Side-chain substitutions in a minibinder against a SnoaL-like protein

The site on this SnoaL-like domain-containing protein from Actinomycetes poses a problem of mixed chemistry. Its strands carry nonpolar leucine, valine and isoleucine side chains close to lysine, arginine and threonine, and a helix and loops add further polar groups. A binder has to cover nonpolar surface without stranding charges or hydrogen-bonding groups away from water.

Target sequence: MRTPHGTDPKRFIAGFFTSFTADILGSDEDPARIVDRYHTPDIVQIADGNRIDRDKLIAHTRPVRKNRPVSRVEVHEALASGDDIAARYTLHVRQRGKELAIEVHFFGRFTPDGRMRRAHMLTRTLPAAAADDERSHPALPGDHDPGL

Starting minibinder, 71 residues: SLEDLTPDQKTLREYIQEAVEIVEKHLAKHPDEEEAQEALKEFKKALEDGEYESVNATTLAYWLFYMGDDQ

Predicted structure:
Amino acid sequence: MRTPHGTDPKRFIAGFFTSFTADILGSDEDPARIVDRYHTPDIVQIADGNRIDRDKLIAHTRPVRKNRPVSRVEVHEALASGDDIAARYTLHVRQRGKELAIEVHFFGRFTPDGRMRRAHMLTRTLPAAAADDERSHPALPGDHDPGL
Amino acid sequence: SLEDLTPDQKTLREYIQEAVEIVEKHLAKHPDEEEAQEALKEFKKALEDGEYESVNATTLAYWLFYMGDDQ
């Protein structure tokens, strides 16, 4: 569990969504138990104006489990204040020769044990140009961009 | 036919067109599912208006990638 006192919110957000997806895909566990592991019983998400509660989260795990798209969460920035975490991340989804990158602006409220209780998200599609930040190899001296 | 669409807009239009087919096939089996009805309405409106980037990205991804192989 992360706290607002300066622990790494980027790691928390990346781990949260990555672990949730991995748990859905990695077992035959009851989807309701998986959803409850990551969300409170009174979870409400507002995604682009659409309300998503616990029942909808559970229902949405079935097609993920059945169709098993390849996905990856790339967190660009995240900030924590109290129980709140704000993040900007890209969800990369790929299946059957198609791919989509979705930029997400996320504001979430979490319990001390790390379960999501509320979230607001705005999303938009991105151009297909994919930057693979985890696969960037650092350049030897002389190739560095000094702007970082 | 030839509108001044960027390659990314052409790709989005094609994805939305495919998502419409997926949602329609789903609704043939589950005609009372409001979430699917609303997605279809949104996708068709975007195609009619030529406003592909206004489509909710999460809704499009859900139908295109998660639901599309459930046949």

All structures and outcomes here are computed rather than measured, and real binding may differ. Each design is made from, and compared with, the best one so far, called the working design. Substitutions are always in the binder.

1. The first design changes alanine 61 to lysine in helix 3, where the alanine only grazes target Leu100 and Ile102. In the prediction, the variant looks like a better binder than the starting sequence, and it becomes the working design. Lys61 lies against target Leu91, Val93 and Ile102. Lysine has a long hydrocarbon stem, which probably covers nonpolar surface that a methyl group cannot reach.

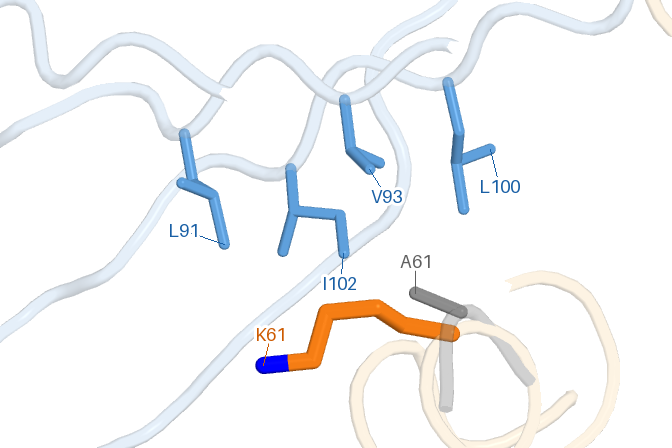
Alanine 61 to lysine, with the old side chain gray, the new one orange, and target Leu91, Val93, Leu100 and Ile102 blue. Here and below, any dashes link polar atoms that lie close in one sampled model; the text counts only contacts that most of the models share.

2. Phenylalanine 65 to serine replaces a helix 3 ring that rests on target Val93, Arg94, Gln95, Lys98, Glu99 and Leu100. The predicted interface is far worse than that of the working design, so Phe65 stays. The variant cannot be placed on the target with confidence. A small polar side chain presumably leaves this broad patch uncovered.

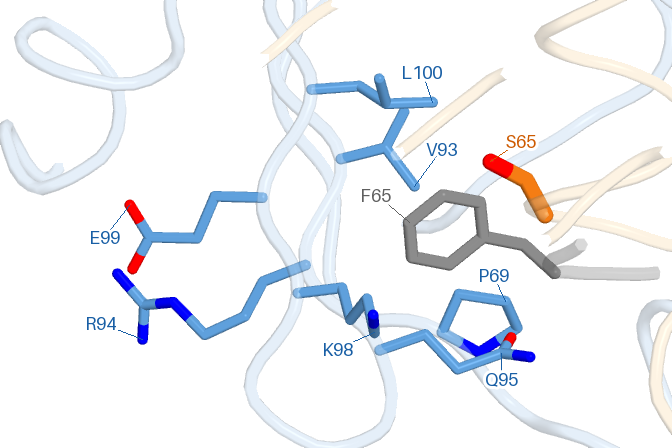
Phenylalanine 65 to serine, with target Val93, Gln95, Lys98 and Leu100.

3. Aspartate 8 to histidine alters a helix 1 residue that touches target Pro127 and Ala128 and hydrogen-bonds to the latter's backbone. The variant is predicted to engage the target more strongly than the working design, and is carried forward. His8 hydrogen-bonds to target Thr125 and lies along Thr125, Leu126 and Pro127, suggesting that a polar ring suits this stretch. Elsewhere, binder Met67 gains a backbone hydrogen bond to target Asn67, while binder Asn56 loses its bond to target Asp48.

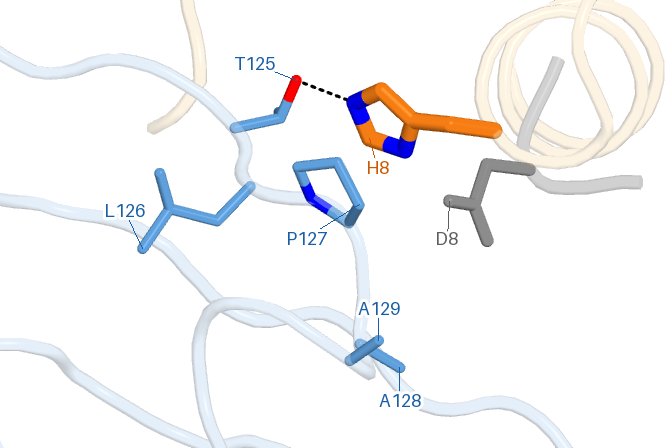
Aspartate 8 to histidine, with target Thr125, Leu126, Pro127 and Ala128.

4. Consider alanine 57 to proline, at the start of helix 3, where alanine meets target Ile102 and Arg124. Relative to the working design, predicted affinity is about unchanged, and Ala57 stays. Proline keeps both contacts and adds target Thr123 and Thr125. A helix's first turn often accommodates proline, which may explain the tolerance.

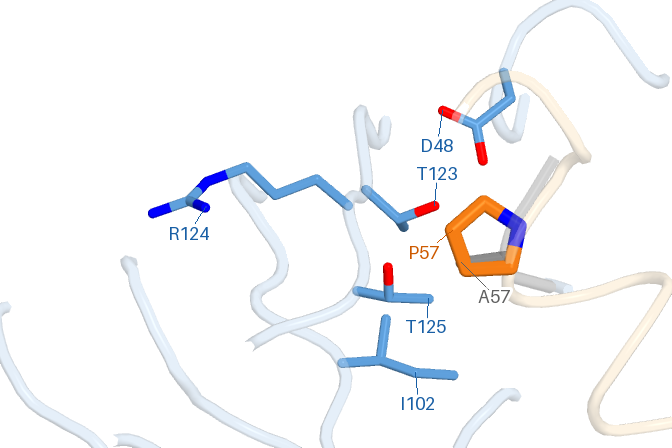
Alanine 57 to proline, with target Ile102, Thr123, Arg124 and Thr125.

5. Leucine 64 to histidine changes a helix 3 residue that leans on target Lys98. The modelled variant looks like neither a better nor a worse binder than the working design, which keeps Leu64. His64 trades that contact for a backbone hydrogen bond to target Arg96, while binder Glu14 forms a salt bridge with target Lys98. These changes may roughly cancel.

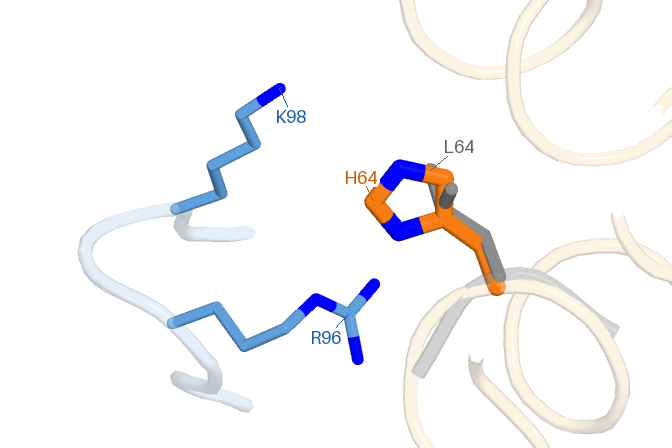
Leucine 64 to histidine, with target Arg96 and Lys98.

6. Glutamate 35 to leucine replaces a helix 2 residue that forms a salt bridge with target Lys56. The computed interface is worse than that of the working design, so Glu35 stays. Leucine finds no lasting partner on the target. Losing the charge pair is the likely cost, despite a new backbone hydrogen bond between binder Leu64 and target Arg96.

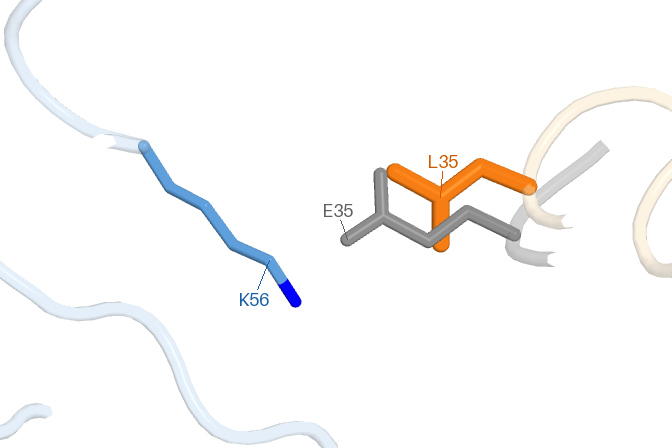
Glutamate 35 to leucine, with target Lys56.

7. Alanine 57 to leucine returns to the methyl group beside target Ile102 and Arg124. The variant is expected to engage the target about as strongly as the working design, and is not kept. Leucine touches target Thr123, Arg124 and Thr125 but leaves Ile102. Binder Asn56 gains hydrogen bonds to target Asp48 and Asn50 while binder His8 loses its bond to Thr125, so the bulk seems merely to redistribute contacts.

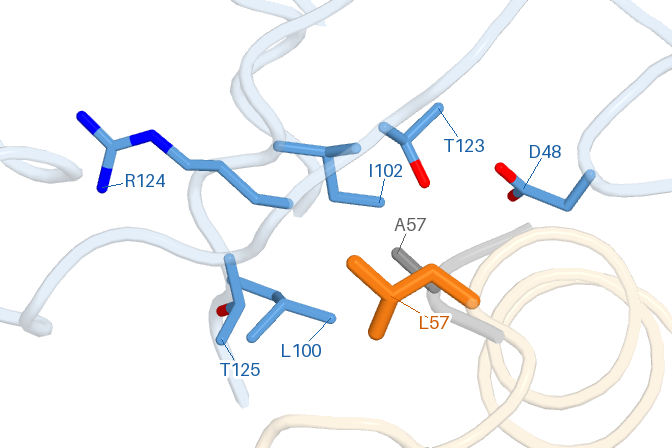
Alanine 57 to leucine, with target Ile102, Thr123, Arg124 and Thr125.

8. Consider phenylalanine 65 to tyrosine, which adds a hydroxyl to the ring covering the target patch around Val93 and Leu100. Relative to the working design, predicted affinity is greatly lowered, and Phe65 stays. Tyrosine keeps most contacts and hydrogen-bonds to the backbone of target Lys98 and Leu100, while binder Met67 loses its bond to target Asn67. Burying a hydroxyl may cost more, in lost water contacts or a shifted fit, than its hydrogen bonds repay.

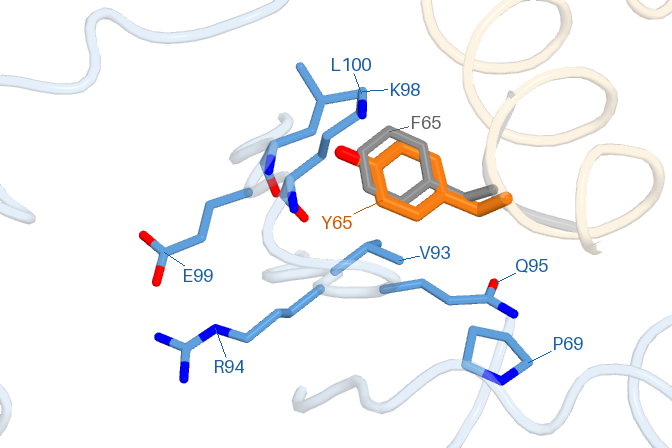
Phenylalanine 65 to tyrosine, with target Val93, Lys98, Glu99 and Leu100.

9. Asparagine 56 to serine shortens a residue in the loop before helix 3 that touches target Asp48. In the prediction, the variant looks like a better binder than the working design, and takes its place. Ser56 hydrogen-bonds to Asp48, and binder Ala57 and Thr58 both gain backbone hydrogen bonds to target Thr123. The shorter side chain probably lets the start of the helix settle against the target strand.

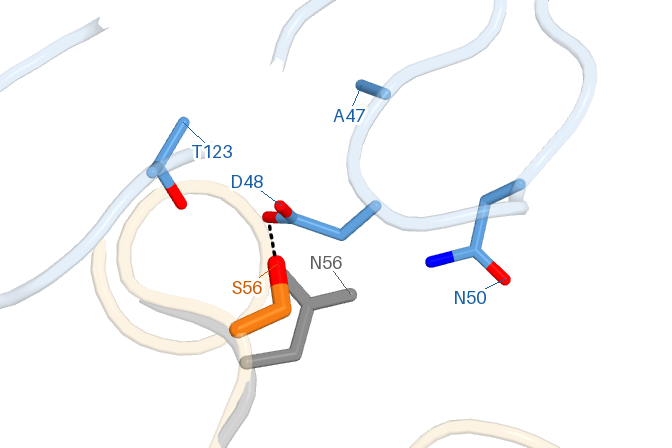
Asparagine 56 to serine, with target Ala47, Asp48, Asn50 and Thr123.

10. Glutamate 35 to lysine reverses the charge of a residue that now hydrogen-bonds to target His60. The predicted interface is far worse than that of the working design, which keeps Glu35. Lysine makes no stable target contact. Like leucine, it gives up the acid's interaction, and repulsion from target Lys56 may add to the penalty.

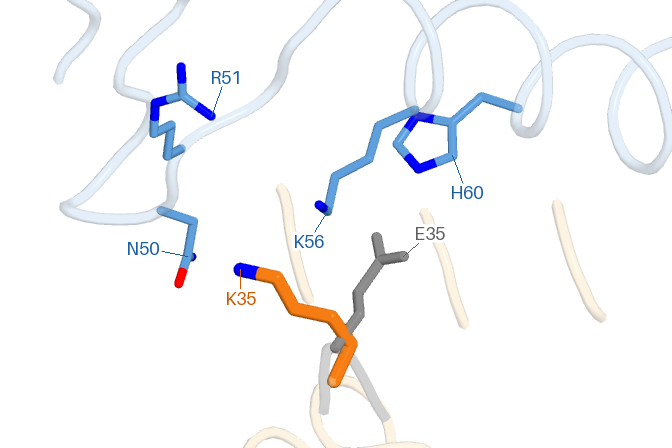
Glutamate 35 to lysine, with target Arg51, Lys56 and His60.

11. Leucine 12 to isoleucine moves the branch point of a helix 1 side chain resting on target Thr125. The variant is modelled as engaging the target about as strongly as the working design, so Leu12 stays. Isoleucine touches the same threonine, suggesting that either nonpolar shape serves.

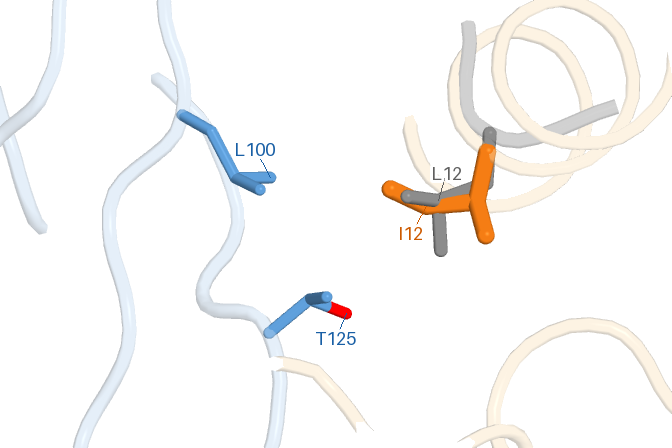
Leucine 12 to isoleucine, with target Leu100 and Thr125.

12. Consider aspartate 49 to asparagine, at a helix 2 position with no persistent target contact. Relative to the working design, expected affinity is neither raised nor lowered appreciably, and Asp49 stays. Asparagine also has no partner, so the charge here probably lies too far from the target to matter.

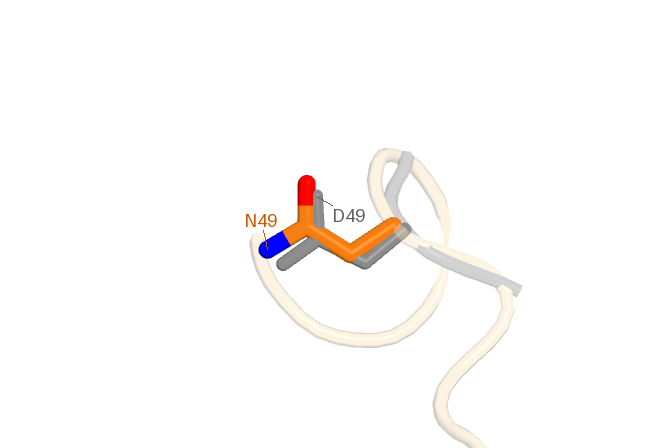
Aspartate 49 to asparagine, with no target residue close enough to draw.

13. Leucine 64 to proline revisits the helix 3 contact with target Lys98. The modelled variant looks like a much worse binder than the working design, and is set aside. Pro64 exchanges that contact for a backbone hydrogen bond to target Arg96, and binder Ala57 and Thr58 lose contacts with target Thr125 and Thr123, respectively. Histidine makes the same exchange harmlessly, so the likelier cause is distortion of the helix by a proline well past its first turn.

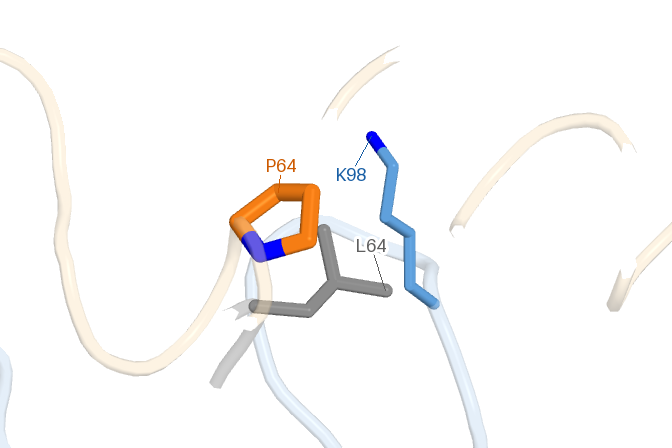
Leucine 64 to proline, with target Lys98.

14. Tyrosine 62 to arginine replaces a helix 3 ring lying against target His60 and Pro63. The computed interface is about equal to that of the working design, which keeps Tyr62. Arginine still touches His60 and now hydrogen-bonds to it, perhaps offsetting the lost contact with Pro63.

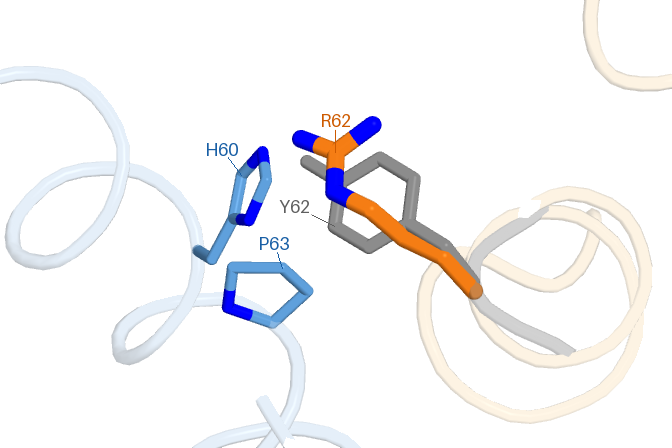
Tyrosine 62 to arginine, with target His60 and Pro63.

15. Leucine 64 to glutamate puts an acid where leucine touches target Lys98. The variant is predicted to engage the target about as strongly as the working design, so Leu64 stays. Glutamate keeps the contact and adds a salt bridge, while binder Thr58 loses its backbone hydrogen bond to target Thr123. Water competes for surface charges, which may limit what this pair contributes.

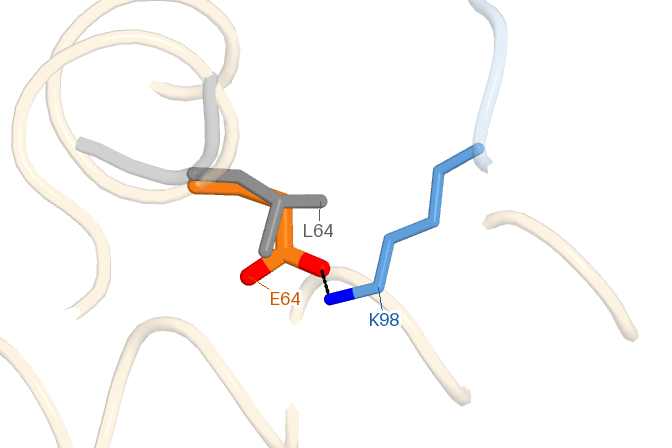
Leucine 64 to glutamate, with target Lys98.

16. Consider phenylalanine 65 to isoleucine, where the ring spans target Val93 to Gln95 and Lys98 to Leu100. Relative to the working design, predicted affinity is about the same, and Phe65 stays. Isoleucine holds on to target Val93, Lys98 and Leu100, and binder Leu60 now reaches Leu100 too. Set beside serine and tyrosine, this suggests that nonpolar character matters more here than an aromatic ring.

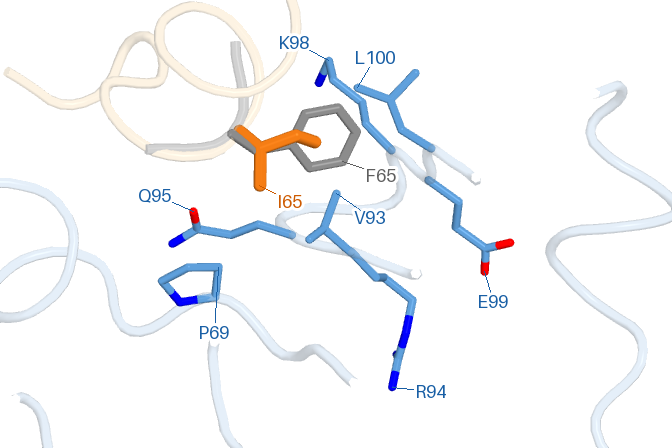
Phenylalanine 65 to isoleucine, with target Val93, Lys98 and Leu100.

The best of the series is design 9, which combines alanine 61 to lysine, aspartate 8 to histidine and asparagine 56 to serine. It is predicted to bind far better than the starting design, and its interface is modelled with confidence.

Final sequence: SLEDLTPHQKTLREYIQEAVEIVEKHLAKHPDEEEAQEALKEFKKALEDGEYESVSATTLKYWLFYMGDDQ

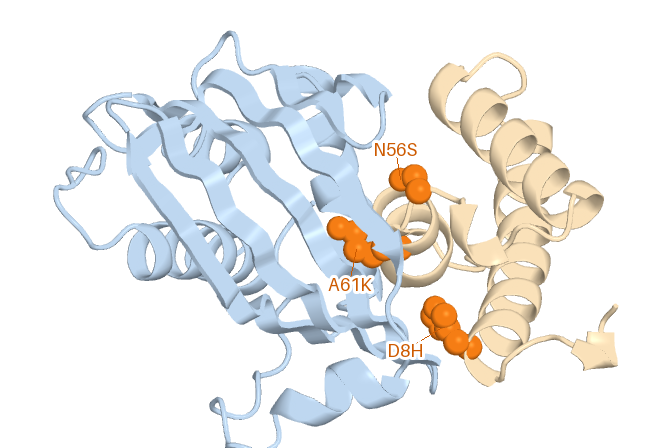
The final complex, with the target pale blue, the binder pale orange and the side chains that differ from the start as orange spheres.

Against this target, the predictions favor a binder whose helix 3 covers the nonpolar strand surface. Position 65 needs a sizeable, wholly nonpolar side chain, phenylalanine or isoleucine, against target Val93 and Leu100. At position 61, the long stem of lysine is preferred to alanine for reaching target Leu91, Val93 and Ile102.

Around that core, the favored polar residues are histidine at binder position 8 against target Thr125, serine at 56 beside target Asp48, and glutamate at 35 near target Lys56 and His60. Binder positions 12, 49, 57 and 62 accept the alternatives tried without gain, as does 64 apart from proline.

The predictions argue against serine or tyrosine at 65, proline at 64, and a nonpolar or positive residue at 35. They also show that an added hydrogen bond or salt bridge does not by itself make a better design, so each should be weighed against what it buries and what it displaces.